Biochemist: Which surface does the binder cover on our target, the UPF0235 protein GX616_19675 from Planctomycetota?
Target sequence: MIQLSQQGDDVLLPVKVVPKSSRDKIVGELDGALKITVAAAPEKGAANDAVCKLLAKALGLRASQVTVETGHGSPRKTIRISGVSLDTVCGGLPIGKT
Starting binder, a 74-residue minibinder: SEENEEEDIILFDRFERIGRRYYIAKGKSPERAEKLAYRFYAKNSKNKHEVYARLKENPELLEEELKEEEEEED

Here is the predicted structure of the unmutated complex.
């Protein structure tokens, strides 16, 4: 179960990122985080950009609504998703809702 | 099935585990060790299978990130 939290009009989403993978994919829940692969290299923010783009596309959001809050140089990141509810995020991603 | 992302995940996890262990043994906090292991993976991701084979026998390859960290002080 992923520990999502609502902070005002934003949702904070914990992710675990595997960069330089064969494809961009939202894999699913693992160890309390959403595991995501991206083809982008982890250098110079390319993987961070790819993660944000992938999540924005999956949720039908603009790219500016998805940013890295913490963990820019770490595989464990917190993603901020602006202007959405927890229900919207849970409904748009392969994560369990209990 | 999906393309080879499962194998990429497994290999990344192996780099992460070896690297974190090495840097913690060198006195780094767990958070710092994770970041250093991630940087090592990043620099070697083009040849990750070959580098992993060498890393298993030569963990001293990880020392490069410690030297660069010292040179990159603010």

Structural biologist: It covers several strands and their neighboring loops, rich in prolines, serines and basic residues. All structures and binding outcomes here are computed from modeled interfaces, not measured.

Biochemist: The first trial makes E2D in the binder's opening loop and F12L in helix 1. Is it predicted to bind more strongly?

Structural biologist: No, far more weakly, with no reliable pose. Originally, Glu2 forms salt bridges with target Arg23 and Lys25, while Phe12 rests against target Val18, Pro19 and Pro75. Both replacements are smaller and may fall short of those partners.

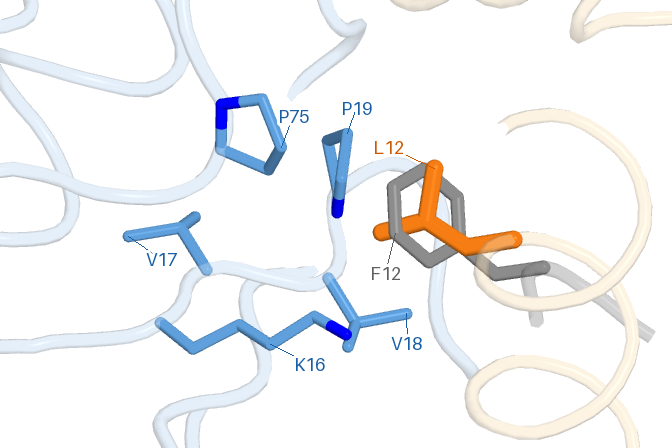
F12L near target Val18, Pro19 and Pro75, with the old side chain gray, the new one orange and target residues blue. Each close-up shows one of several predicted models, with close polar atoms joined by dashes; the text follows the consensus of the predictions, so the two can differ.

Biochemist: Does E34Y with A42K, both in helix 2, make a stronger binder?

Structural biologist: No, it's predicted to be much weaker, and its placement is uncertain. Tyrosine cannot reproduce Glu34's salt bridge with target Arg76, and lysine may crowd the spot where Ala42 meets target Pro42.

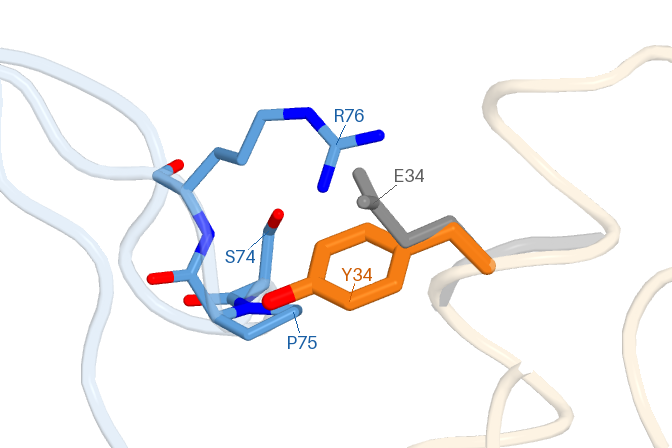
E34Y laid onto the earlier design's pose, beside target Ser74, Pro75 and Arg76.

Biochemist: What does E3Q in the opening loop, with D8P in helix 1, do to affinity?

Structural biologist: It sharply reduces predicted affinity, leaving no dependable pose. Glu3 only grazes the target, but Asp8 hydrogen-bonds to target Ser21 and Ser22. Proline cannot make those side-chain bonds and might distort the helix.

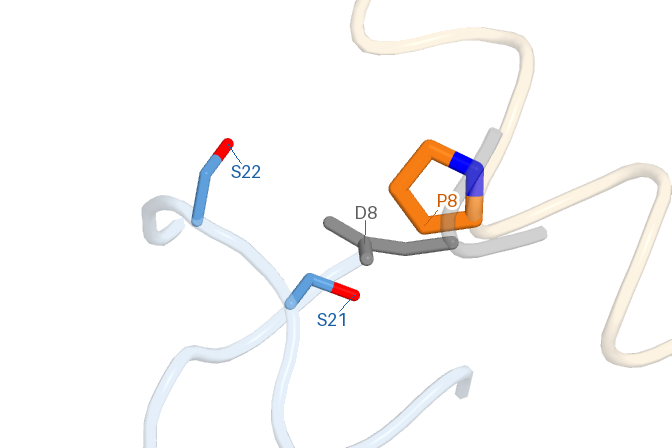
D8P beside target Ser21 and Ser22.

Biochemist: Is D13Y in helix 1, with E34R, predicted to strengthen binding?

Structural biologist: No, binding appears far weaker, again without a trustworthy pose. Asp13 only brushes target Lys35, while Arg34 would put a positive charge beside target Arg76. Removing two acids may suit this basic surface poorly.

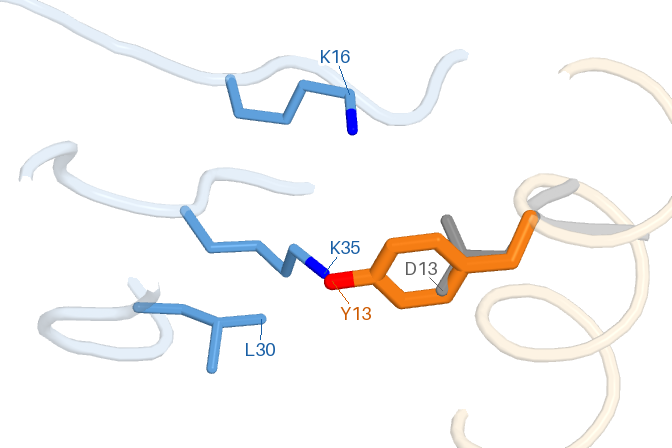
D13Y laid onto the earlier design's pose, near target Lys16, Leu30 and Lys35.

Biochemist: Is the variant with F12Y and, in helix 3, K48L a stronger binder?

Structural biologist: No, it's expected to be far weaker, with its position unresolved. Tyrosine adds a hydroxyl to Phe12's nonpolar contact, and leucine cannot supply Lys48's hydrogen bond to the backbone of target Lys20. Either could be responsible.

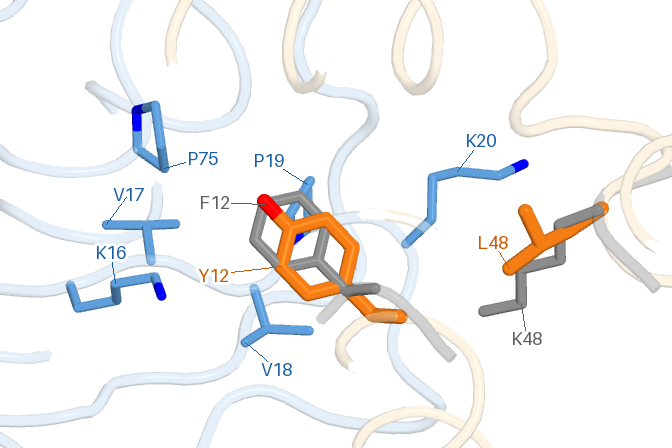
F12Y and K48L, with target residues including Val18, Lys20 and Pro75.

Biochemist: How do I9V and G19I, both in helix 1, affect affinity?

Structural biologist: They raise predicted affinity, and both carry forward. Val9 keeps Ile9's contacts with target Val27 and Lys35 but loses Thr37. Binder Asp13 gains a salt bridge with target Lys16, and binder Tyr38 reaches target Val17, though some other contacts disappear. Position 19 has no stable target contact either way, so any contribution is probably indirect.

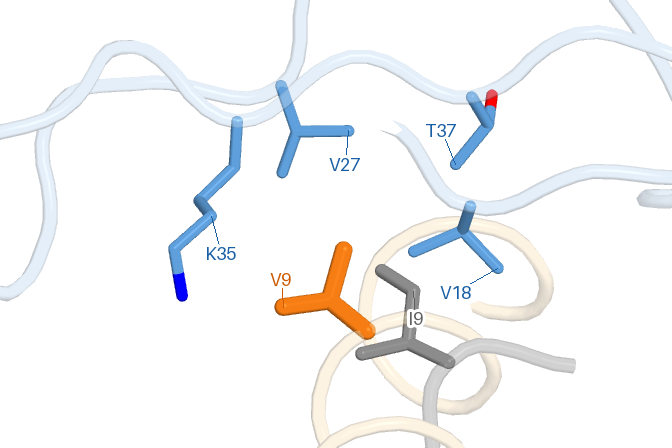
I9V beside target Val27, Lys35 and Thr37.

Biochemist: Is E2Q with A42L predicted to bind more strongly than that design?

Structural biologist: No, far more weakly. Position 2 loses only a faint contact. Leu42 still meets target Pro19 and Pro42 but loses Lys20, while binder Tyr38 loses target Val17 and Pro42. The larger side chain may disturb how helix 2 sits.

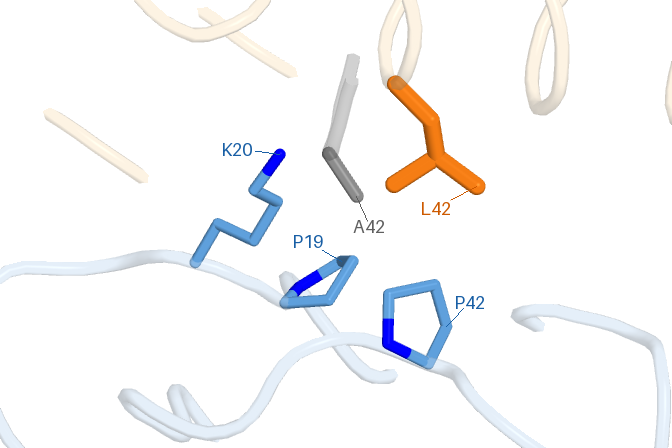
A42L beside target Pro19, Lys20 and Pro42.

Biochemist: Do E5Q and E6A, in helix 1, give a stronger binder?

Structural biologist: No, a weaker one in the model. Gln5 stays against target Arg23 and Lys25, but lacks Glu5's salt bridge to Arg23, hydrogen bond to Ser22 and contact with Thr37. Ala6 loses a light touch on target Val27. Losing two acids near basic residues may contribute.

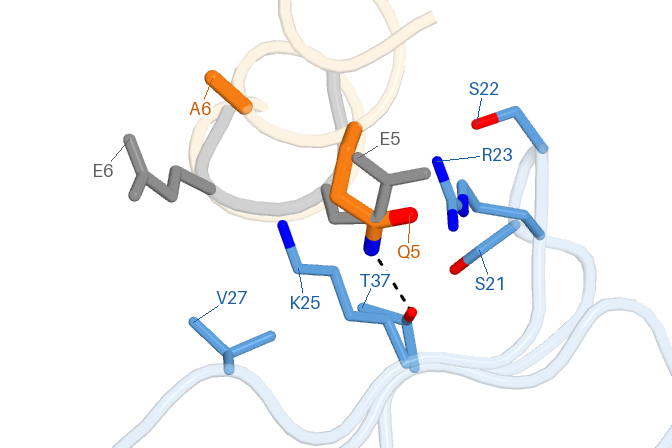
E5Q and E6A near target Ser22, Arg23, Lys25, Val27 and Thr37.

Biochemist: What does E5P, with K35E in helix 2, do to affinity?

Structural biologist: It raises predicted affinity, so both are kept. Pro5 gives up Glu5's polar bonds but still lies against target Arg23, Lys25 and Thr37, and binder Glu6 gains a salt bridge with Lys25. Glu35 adds target Gly73 to its Ser74 contact. Proline often suits the start of a helix, and glutamate a basic surface, but their contributions aren't separable.

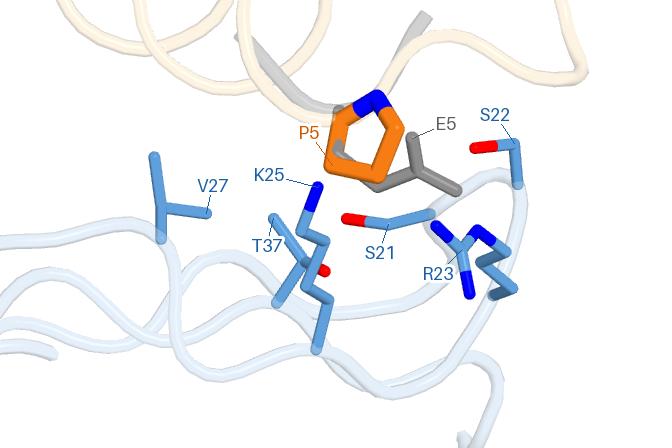
E5P near target Arg23, Lys25 and Thr37.

Biochemist: Is E34N with Y38L, in helix 2, predicted to bind more strongly?

Structural biologist: No, it appears weaker than the best design so far. Asn34 trades the salt bridge with target Arg76 for a hydrogen bond. Tyr38 spans target Val17, Pro19, Pro42 and Gly73 through Pro75, whereas leucine misses Val17 and Gly73. A broad ring probably fills that space better.

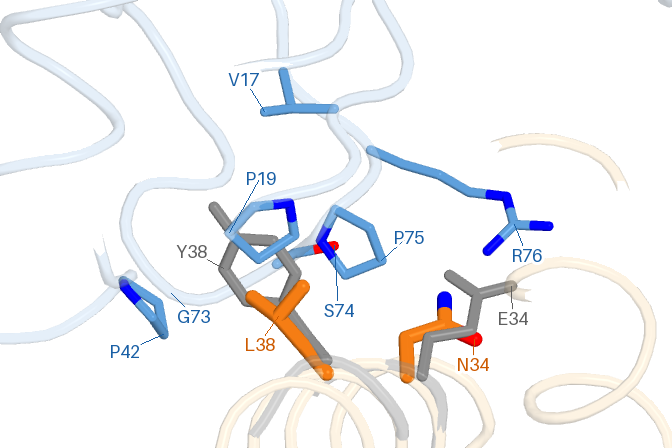
Y38L and E34N among target residues including Pro19, Pro42, Pro75 and Arg76.

Biochemist: Is the variant with E2Q and E6Q a stronger binder?

Structural biologist: No, it's predicted to bind about as well, and neither is kept. Position 2 makes no lasting contact before or after. Gln6 loses the salt bridge with target Lys25 and only skims Val27, so that bridge seems dispensable. Tolerance of E2Q here also casts suspicion on A42L earlier.

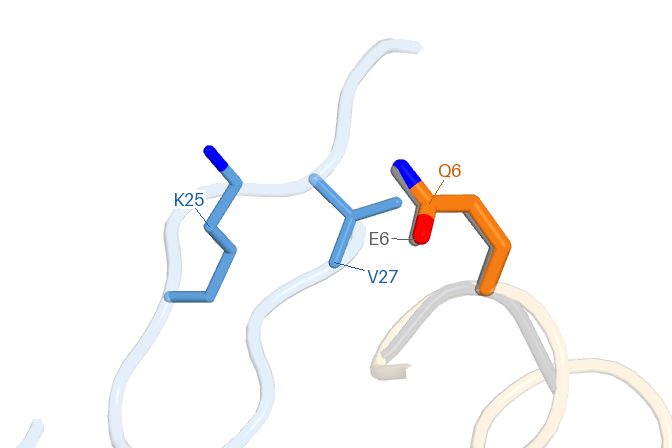
E6Q beside target Lys25 and Val27.

Biochemist: What happens to affinity with N4T in the opening loop and R54E in helix 3?

Structural biologist: Predicted affinity rises, and both carry forward. Position 4 just grazes target Ser22 before and after, and position 54 has no persistent contact. Binder Asp8 shifts its hydrogen bonding from target Ser22 to Ser21. The contacts don't explain the gain, though added negative charge might help.

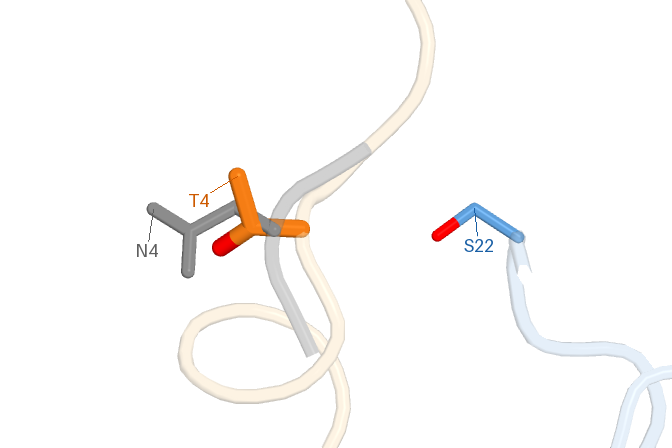
N4T beside target Ser22.

Biochemist: Is R39H with A42G, in helix 2, predicted to bind more strongly?

Structural biologist: No, more weakly. Arg39 scarcely reaches target Glu43, whereas His39 leans on target Pro42. Gly42, however, only brushes target Pro19, Lys20 and Pro42, which alanine fits against, and binder Ser45 loses Lys20.

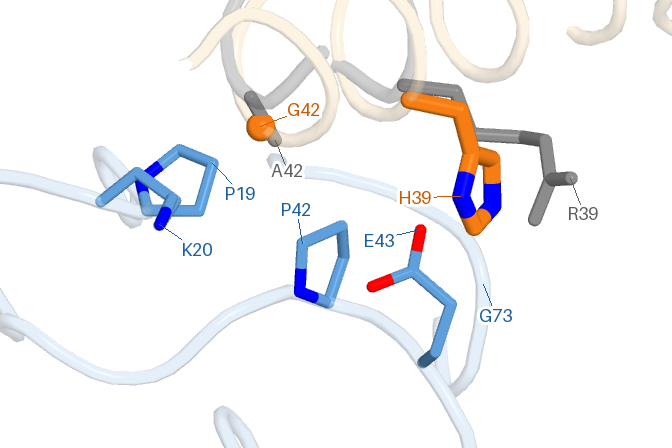
A42G and R39H near target Pro19, Lys20, Pro42 and Glu43.

Biochemist: Does R39H with D74Q, at the binder's C-terminus, give a stronger binder?

Structural biologist: No, predicted binding is comparable, so neither is adopted. His39 again meets target Pro42, without evident benefit, and position 74 has no regular contact either way. That points toward glycine in the previous trial.

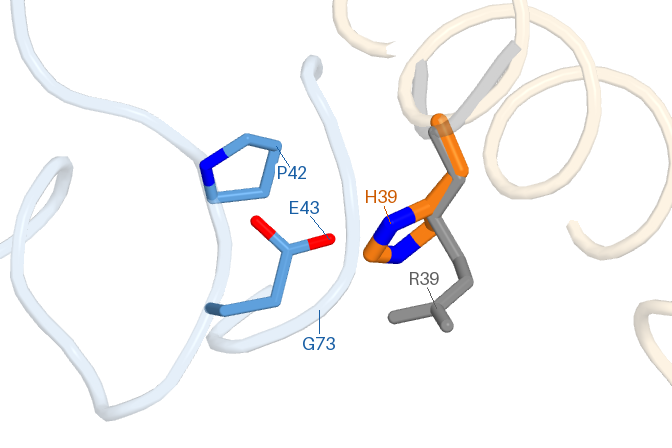
R39H near target Pro42, Glu43 and Gly73.

Biochemist: What does A42G with E73Q, in helix 4, do to affinity?

Structural biologist: It reduces predicted affinity. Binder position 73 makes no steady contact with either residue, while Gly42 again loosens the fit against target Pro19, Lys20 and Pro42. Alanine's methyl group probably matters, both filling space and favoring the helix.

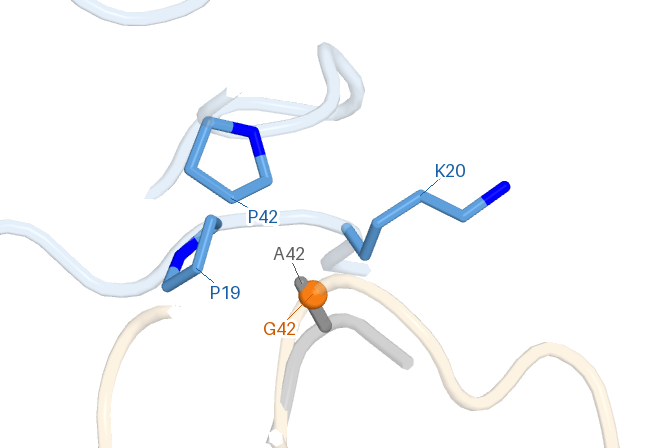
A42G beside target Pro19, Lys20 and Pro42.

Biochemist: Is E16G in helix 1, with A42E, predicted to bind more strongly?

Structural biologist: No, far more weakly, and no convincing pose emerges. Glycine removes Glu16's salt bridge with target Lys16 and may loosen the helix. Glutamate could also be too large and polar for Ala42's place between the target's prolines.

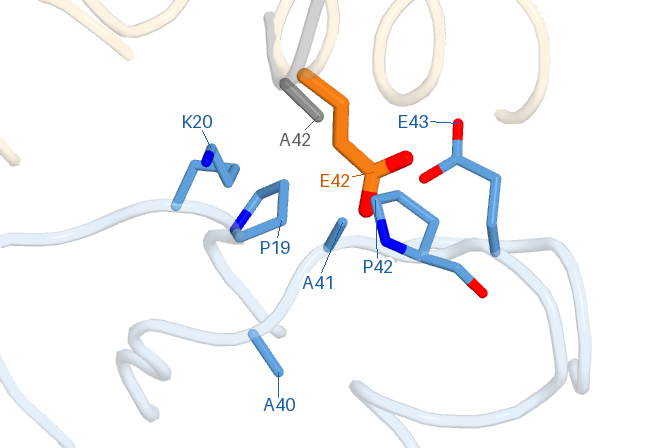
A42E laid onto the earlier design's pose, near target Pro19, Lys20, Pro42 and Glu43.

Biochemist: Is the variant with E2L and Y38I a stronger binder?

Structural biologist: No, it's expected to be weaker. Leu2 loses Glu2's contact with target Ser22. Of Tyr38's partners, Ile38 keeps only target Pro19 and Pro75, and binder Tyr41 and Ala42 lose contacts too. As with leucine, the smaller side chain seems to cover too little.

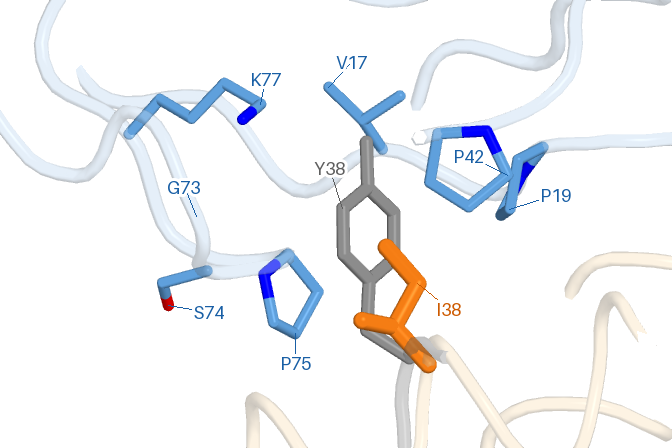
Y38I among target residues including Val17, Pro19, Pro42 and Pro75.

Biochemist: Which design is best overall, and what does this target want?

Structural biologist: The best carries N4T, E5P, I9V, G19I, K35E and R54E. It has a confidently modeled interface and is predicted to bind far better than the starting design.
Final sequence: SEETPEEDVILFDRFERIIRRYYIAKGKSPERAEELAYRFYAKNSKNKHEVYAELKENPELLEEELKEEEEEED

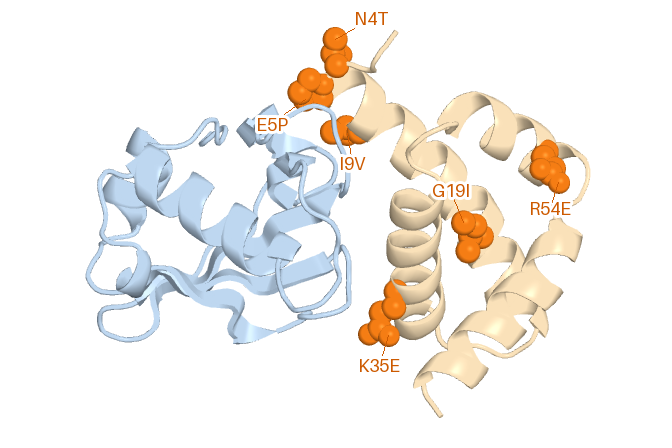
The final complex, with the target pale blue, the binder pale orange and side chains that differ from the start as orange spheres.

Structural biologist: The predictions favor aromatic binder residues against the target's valines and prolines: Phe12 on Val18 and Pro75, Tyr41 on Val18 and Pro19, and Tyr38 across Pro19, Pro42 and Pro75. Beside them, binder position 42 seems to need alanine's small methyl group. Binder Pro5 and Val9 provide compact packing on target Lys25 and Val27, respectively.

Around these, the predictions favor keeping binder Asp8 for the target's serine loop, Glu16 for target Lys16, Glu34 for target Arg76 and Lys48 for the backbone of target Lys20. Added acids at binder positions 35 and 54 accompany predicted gains. Replacements all come in pairs, so individual roles remain inferences, but the predictions argue against shrinking Tyr38, putting glycine or larger residues at binder position 42, placing proline at position 8, or removing the acid at position 34.